The target is nascent polypeptide-associated complex protein, or possibly one domain of it, which meets new protein chains at the ribosome. Its site combines the edge of a β-sheet with a neighbouring methionine-rich helix.

Target sequence: MLPMNPKQMKKMMKQMGIEMEELDAEEVIIRTSDEELIFRNPNVSKISARGVETFQIVGEYEVVKRPPKISEDDIKLIMEQANVDEETARRALEEAGGDLAEALMKLQE

Starting minibinder, 71 residues: SPKKLPILLIIPDPDDPSKADIVMVPIPPNLTEDDLVEVYEEVREKVKKKVGGLAFMAIMMAVLMELLKRQ

Modelled complex:
Amino acid sequence: MLPMNPKQMKKMMKQMGIEMEELDAEEVIIRTSDEELIFRNPNVSKISARGVETFQIVGEYEVVKRPPKISEDDIKLIMEQANVDEETARRALEEAGGDLAEALMKLQE
Amino acid sequence: SPKKLPILLIIPDPDDPSKADIVMVPIPPNLTEDDLVEVYEEVREKVKKKVGGLAFMAIMMAVLMELLKRQ
Repeated sequence: MLPMNPKQMKKMMKQMGIEMEELDAEEVIIRTSDEELIFRNPNVSKISARGVETFQIVGEYEVVKRPPKISEDDIKLIMEQANVDEETARRALEEAGGDLAEALMKLQE
Repeated sequence: SPKKLPILLIIPDPDDPSKADIVMVPIPPNLTEDDLVEVYEEVREKVKKKVGGLAFMAIMMAVLMELLKRQ
């Protein structure tokens, strides 16, 4: 039982107790540990049934890499081990992708 | 950065409202029956253990509506 067009399908869904609401979203960001997916002006719908709310996002997106996770403890360790200031330790760790050993090696060359 | 055009579904975990499953459904330029089966199975595996039959049907109807709009 599949309706022919979106309007007919939405009407049938409502008759079944399914609510679909379009949201006027300017941006949707999905942020993971490694990257962000950024949707600009996507088509966003909220689908509600039996207390379950699901979101459907349709649109083009960009993938932006996130900087490596760098903790203050890691920065402090590099500062102490390589005898450098915080800015230098942070840059070395960032260039090494969060790898402490690699960052230290670069600073002691 | 490359652009992609999918249907992204955010499906809440009923046991923990702060968590959600994310399912990405590609929109093929020429939709086939095999494509529909793959979408059904992927969504079914992600959500059937967590959502009731009506909610699952709602999700699938919304996905199908979007896929058909783009053909």

The binder's first strand paired with the target strand around F55 and I57, while its second helix lay against target M9, M13, M16, I18 and I47. All structures and outcomes here were computed, and none was tested experimentally.

The first trial made A55F and A58S in the second helix, which together were predicted to hinder binding severely. The alanines had rested against target V52 and I18, respectively, and the variant could not be placed reliably. Crowding by phenylalanine or a hydroxyl in nonpolar surroundings could each be responsible.

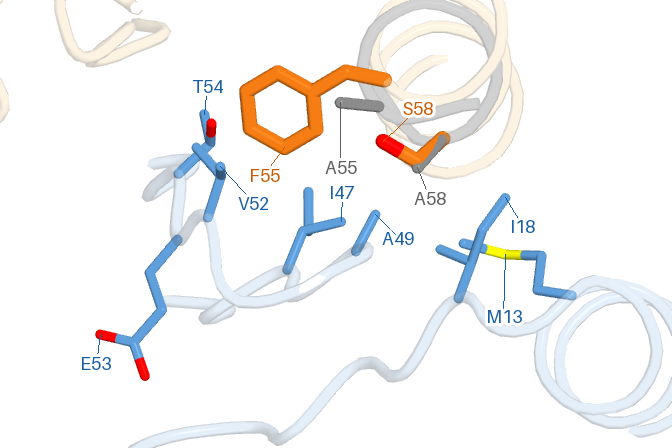
A55F and A58S near target I18 and V52, with old side chains gray, new ones orange and target residues blue. Each close-up shows one of several predicted models, with close polar atoms joined by dashes; only those that persist from model to model count as bonds in the text.

When I7Q, L8I and M61H went into the binder, predicted affinity fell sharply. Binder L8 had nestled among target I30, F39 and I57, with a backbone hydrogen bond to I57. Both new strand residues only grazed the target, and H61 kept target M9 and M13 but lost M12 and M16, suggesting damage to both halves of the interface.

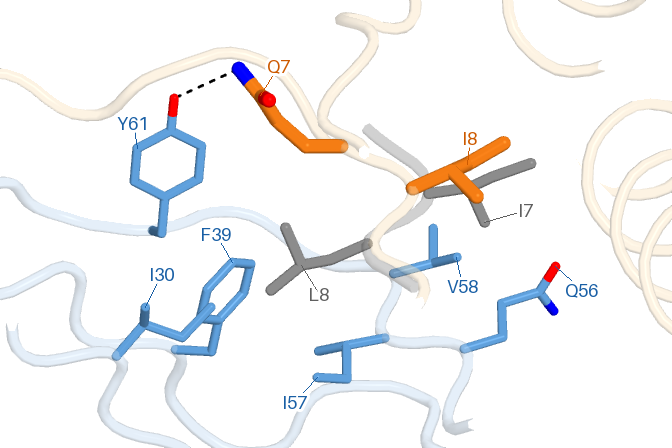
L8I and I7Q beside target F39, I57 and V58.

Carrying L8Q, I59A and M61Q, the modelled complex appeared far less stable than the incumbent, still the starting design. No dependable pose emerged. Two hydrophobic contact residues had become polar and the side chain against target T54 had shrunk, which probably removed too much nonpolar surface.

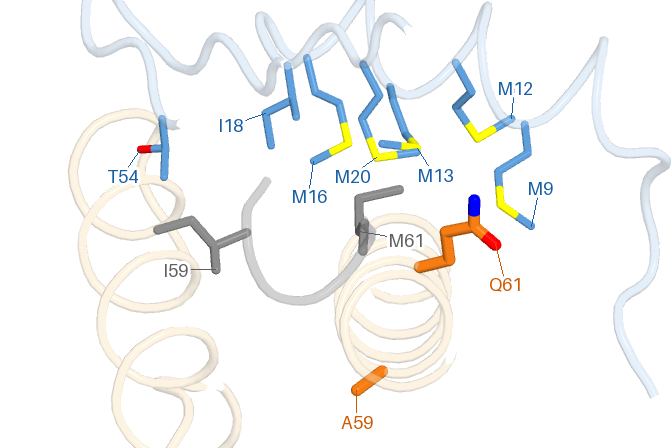
M61Q and I59A near target M13, M16 and T54.

With I11Q and A58V included, the binder was expected to trail the incumbent badly. Binder I11 had only brushed target T54, whereas A58 sat against target I18. A branched valine may not fit there, but the pose was too uncertain to tell.

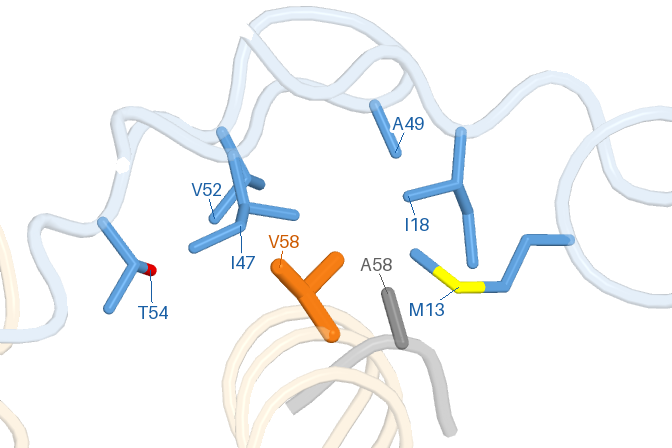
A58V among target M13, I18 and I47.

The sequence containing A62S and V63A was predicted to bind far more loosely. Binder A62 had touched target I47, and the backbone of V63 had hydrogen-bonded to target Q56. Without a credible new pose, the two helix swaps could not be told apart.

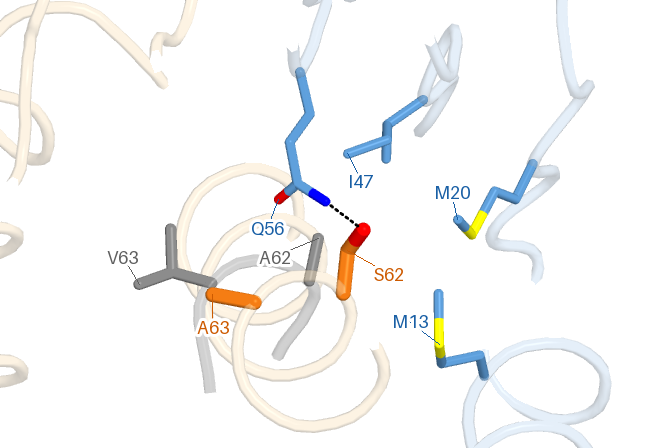
A62S and V63A beside target I47 and Q56.

A binder carrying L8M, M65Q and R70D matched the incumbent in predicted binding and was not kept. Binder M8 retained target F39 and the backbone bond to I57, so a flexible hydrophobe seemed acceptable there. Binder Q65 lost target P6 and M9, and D70 made no lasting contact, though new contacts from binder I11 and I22 may have compensated.

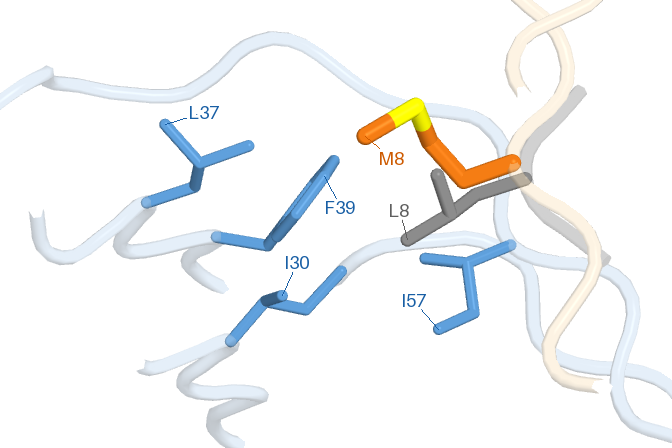
L8M among target I30, F39 and I57.

For this binder, R70F alone was predicted to help binding. The arginine, at the end of the second helix, had scarcely reached target V58, whereas phenylalanine settled against it, plausibly a better partner for a nonpolar valine. Binder A62 also gained target M20, although L8 lost target I30. This design became the incumbent.

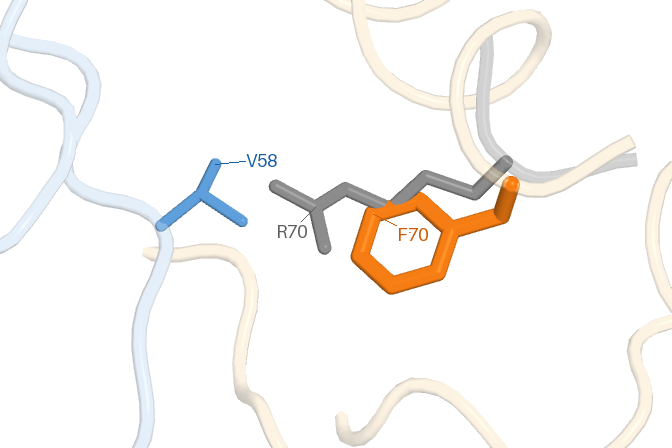
R70F next to target V58.

When I22V, A55G and I59L were added, computed affinity dropped steeply. Binder V22, in the second strand, met target I30, and L59 still met target T54, but G55 lost target V52 and F70 left target V58. Glycine, which has no side chain and tends to loosen helices, was a plausible but unproven cause.

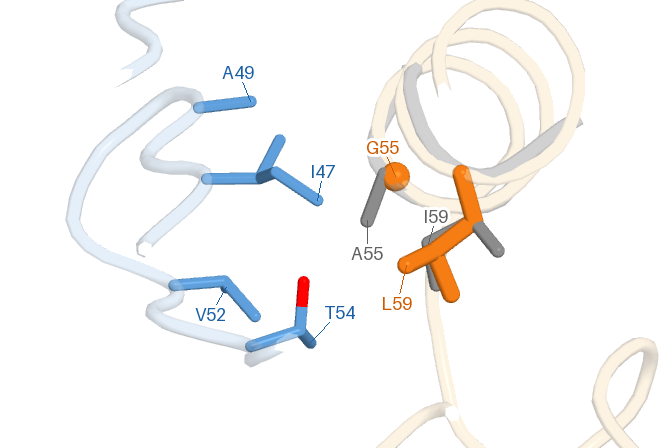
I59L and A55G near target V52 and T54.

With L54P, A62S and M65E, the modelled complex looked much less stable than the incumbent and had no trustworthy pose. Binder L54 had covered target I18, A49 and R50, A62 had met target M20 and I47, and M65 had lain against target P6, M9 and M20. The swaps probably disrupted this largely nonpolar helix face.

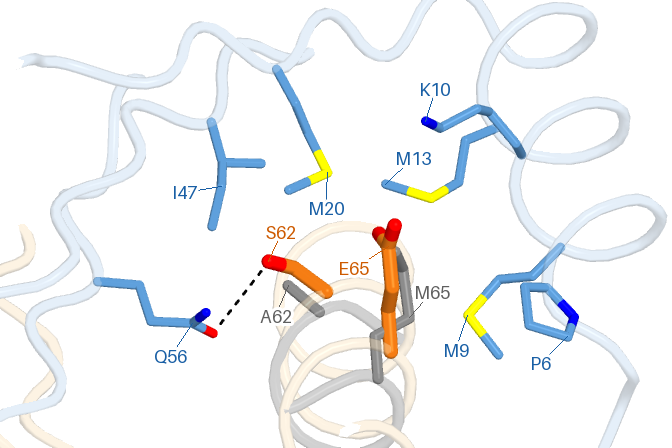
A62S and M65E near target M9, M20 and I47.

With A62S as its only swap, the binder was expected to fall far short of the incumbent. Serine kept target I47 and hydrogen-bonded to Q56 but lost M20, while binder M61 lost target M16. The new bond apparently did not repay the cost of placing a hydroxyl among hydrophobic groups. This swap may have been enough to sink both earlier trials that contained it.

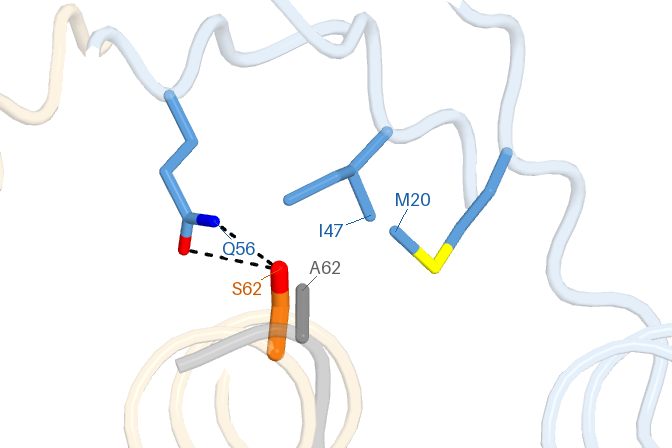
A62S beside target M20, I47 and Q56.

The sequence containing L9N was also predicted to bind much more loosely. In the incumbent, binder L9 touched target F39 and I57 and shared a backbone bond with I57, a role first held by L8, which suggests the strand had shifted. Asparagine gave up those contacts and hydrogen-bonded to target Q56, seemingly a poor exchange here.

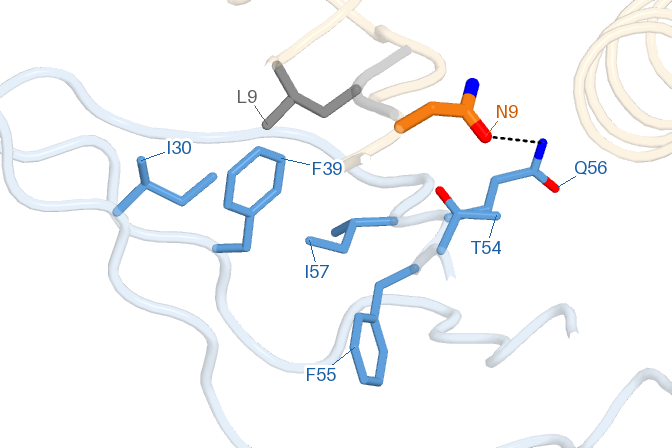
L9N near target F39, Q56 and I57.

A binder carrying both L9N and A55P outperformed the incumbent in predicted binding. Binder N9 again bonded to target Q56, while P55 added target A49 to the existing V52 contact. Only the proline separated this trial from the previous one, so it earned the credit, at least alongside N9. Proline often suits the first turn of a helix, and its compact ring probably fitted this nonpolar patch. Both swaps were carried forward.

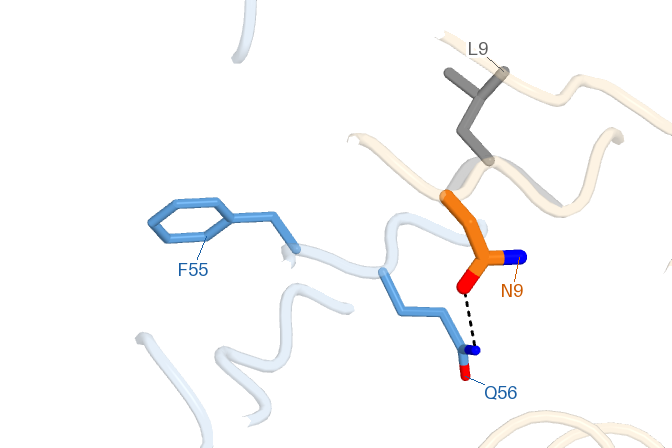
L9N beside target F55 and Q56, with the old binder laid onto the new pose.

For this binder, K4T, I10V and A58N were predicted to hinder binding greatly, and no reliable pose remained. Binder K4 had leaned on target Y61, I10 on target F55 and I57, and A58 on target I18. Every replacement of A58 had now accompanied a large loss, hinting at a tight space, though none was tested alone.

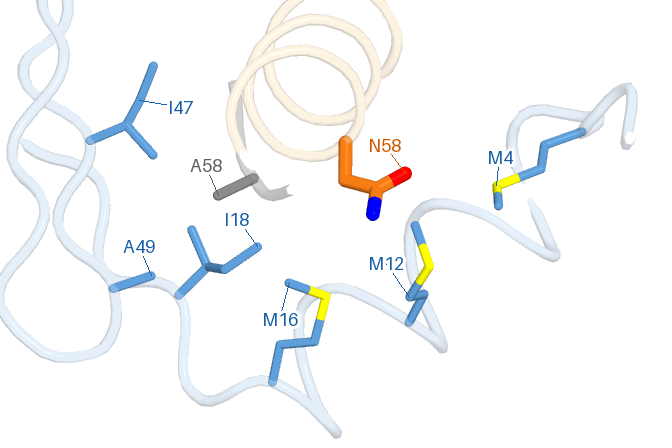
A58N among target M16, I18 and I47.

When P6A, P12L and V63A went in, predicted affinity rose. Binder A6 formed a backbone hydrogen bond with target G59, and L12 formed one with target E53. Proline lacks an amide hydrogen, so replacing it plausibly extended the strand pairing at both ends. The backbone of binder A63 also bonded to target Q56, and no single swap could be credited. All three entered the incumbent.

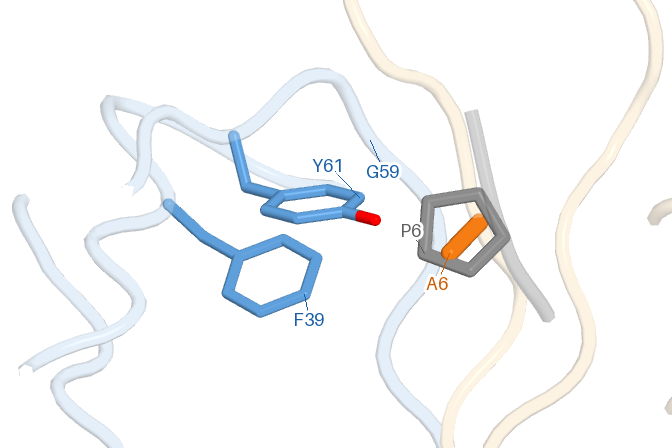
P6A beside target F39, G59 and Y61.

Carrying I11P and L54E, the computed complex appeared far less stable than the incumbent. Binder L54 had spanned target M16, I18, A49 and R50, whereas glutamate offered only a salt bridge to R50. Binder P11 touched target T54, but farther along the strand K4 lost its backbone bond with target Y61. Lost hydrophobic cover, disturbed pairing or both could explain the drop.

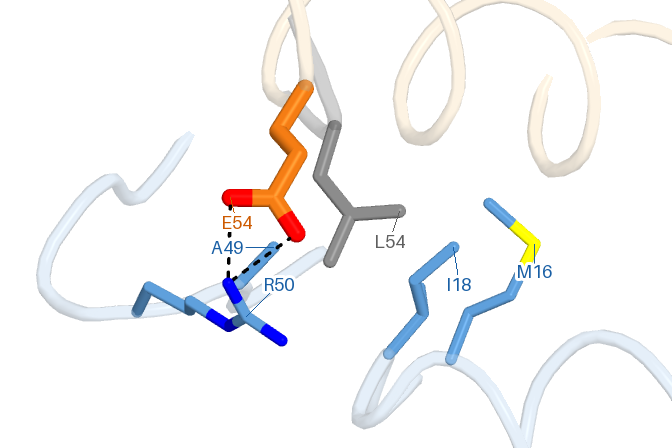
L54E near target M16, I18, A49 and R50.

As long as L8F and P55K were included, the binder was expected to underperform the incumbent. Binder F8 newly reached target L37 and Y61, but its side chain left I57, as did that of binder I10. Binder K55 kept target V52 and lost A49 and R50. The ring may have been too bulky, or the lysine ill suited to a patch beside an arginine.

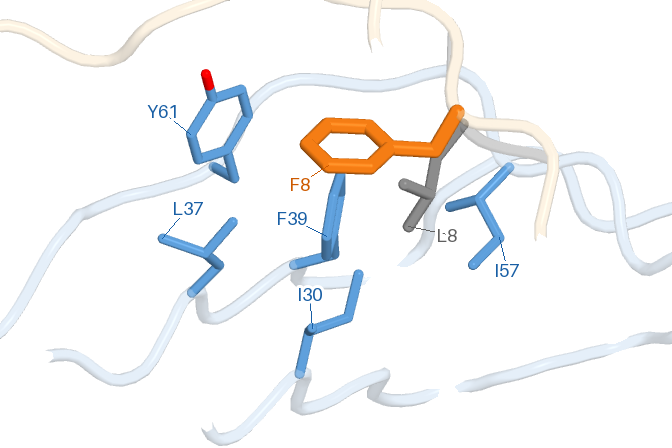
L8F among target I30, L37, F39, I57 and Y61.

The sequence containing E66A was predicted to bind about as tightly as the incumbent, which stayed. Glutamate had rested on target V58, and alanine only skimmed Q56 and V58, so this helix contact apparently contributed little.

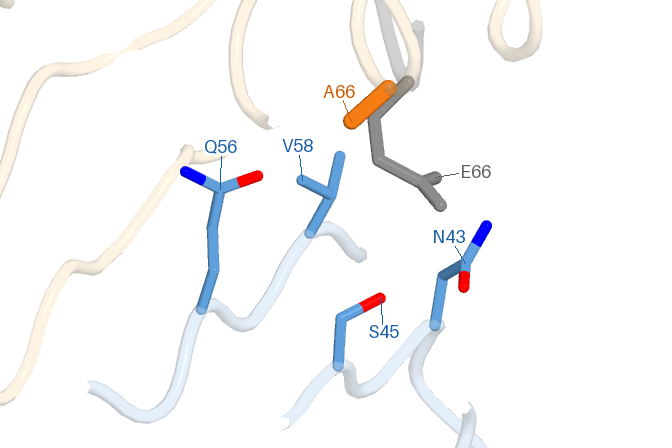
E66A near target Q56 and V58.

A binder carrying N9Q, I10T and A62L underperformed the incumbent in predicted binding. Binder Q9 and T10 added hydrogen bonds to target T54 and F55, but T10 gave up the nonpolar contact with target I57. Binder L62 kept target M20 and I47, while M65 lost M20. The extra polar bonds seemingly did not offset the lost packing.

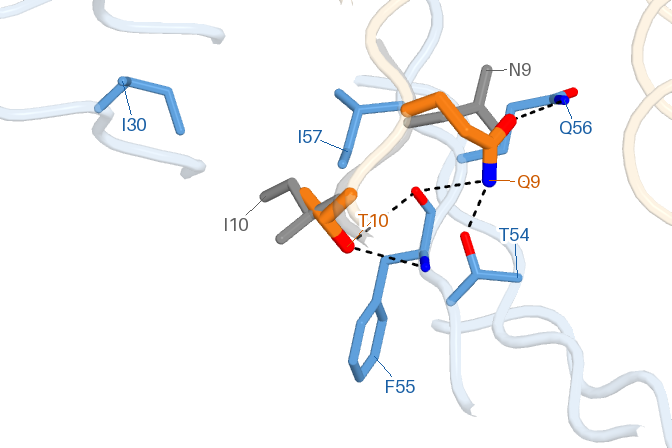
I10T and N9Q beside target T54, F55, Q56 and I57.

For this binder, L5A and A6L were predicted to be binding-neutral and were not adopted. Binder L6 kept the backbone bond with target G59 and gained target F39, but L8 lost F39, A5 lost target G59, and M24 lost target L37 and Y61. The larger side chain seemed mainly to redistribute contacts.

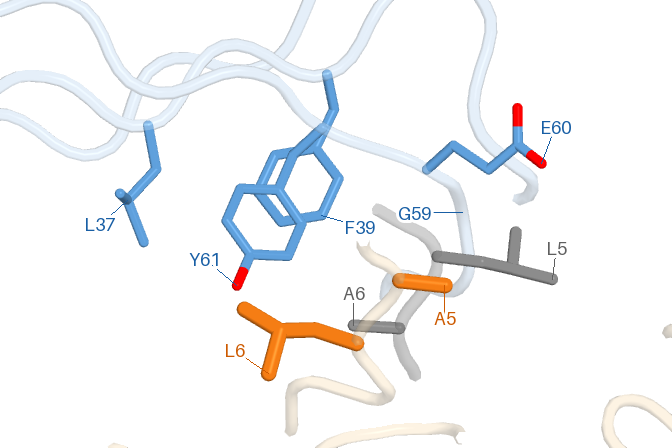
A6L and L5A near target F39, G59, E60 and Y61.

The best design overall came from the fourteenth trial. It carried P6A, L9N, P12L, A55P, V63A and R70F, had a confidently modelled interface, and was predicted to bind far better than the start.

Final sequence: SPKKLAILNIILDPDDPSKADIVMVPIPPNLTEDDLVEVYEEVREKVKKKVGGLPFMAIMMAALMELLKFQ

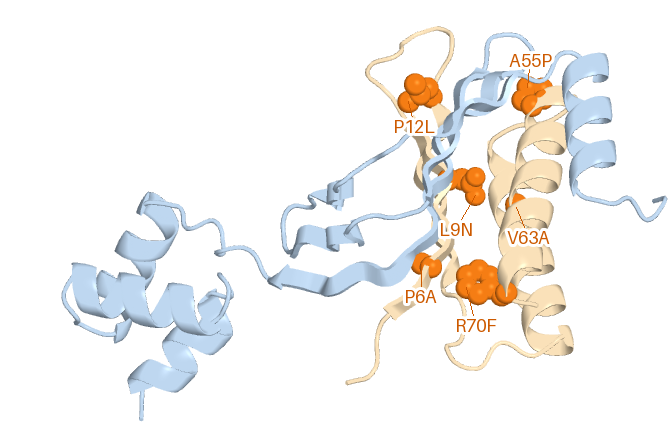
The whole final complex, with the target pale blue, the binder pale orange and side chains that differ from the start as orange spheres.

The predictions favored a binder that pairs a strand with the target's sheet edge and lays a nonpolar helix face beside it. On the strand, binder positions 4, 6, 8, 10 and 12 made backbone bonds with target Y61, G59, I57, F55 and E53, and the preferred version had no proline along that stretch. Position 8 suited leucine, or perhaps methionine, against target F39, and position 10 suited isoleucine against target I57.

On the binder's helix, the favored pattern was leucine at 54, proline at 55, alanine at 58 and 62, methionine at 61 against the target's methionines, and phenylalanine at 70 against target V58. The evidence was cleanest for binder P55, A62 and F70, and for tolerance at 66, while the rest came from grouped swaps. The predictions disfavored serine at 62, asparagine at 9 without P55 and, less certainly, anything larger than alanine at 58 or polar residues at 10, 54 and 61. A side-chain hydrogen bond or salt bridge gained at the expense of hydrophobic contact was generally a poor trade.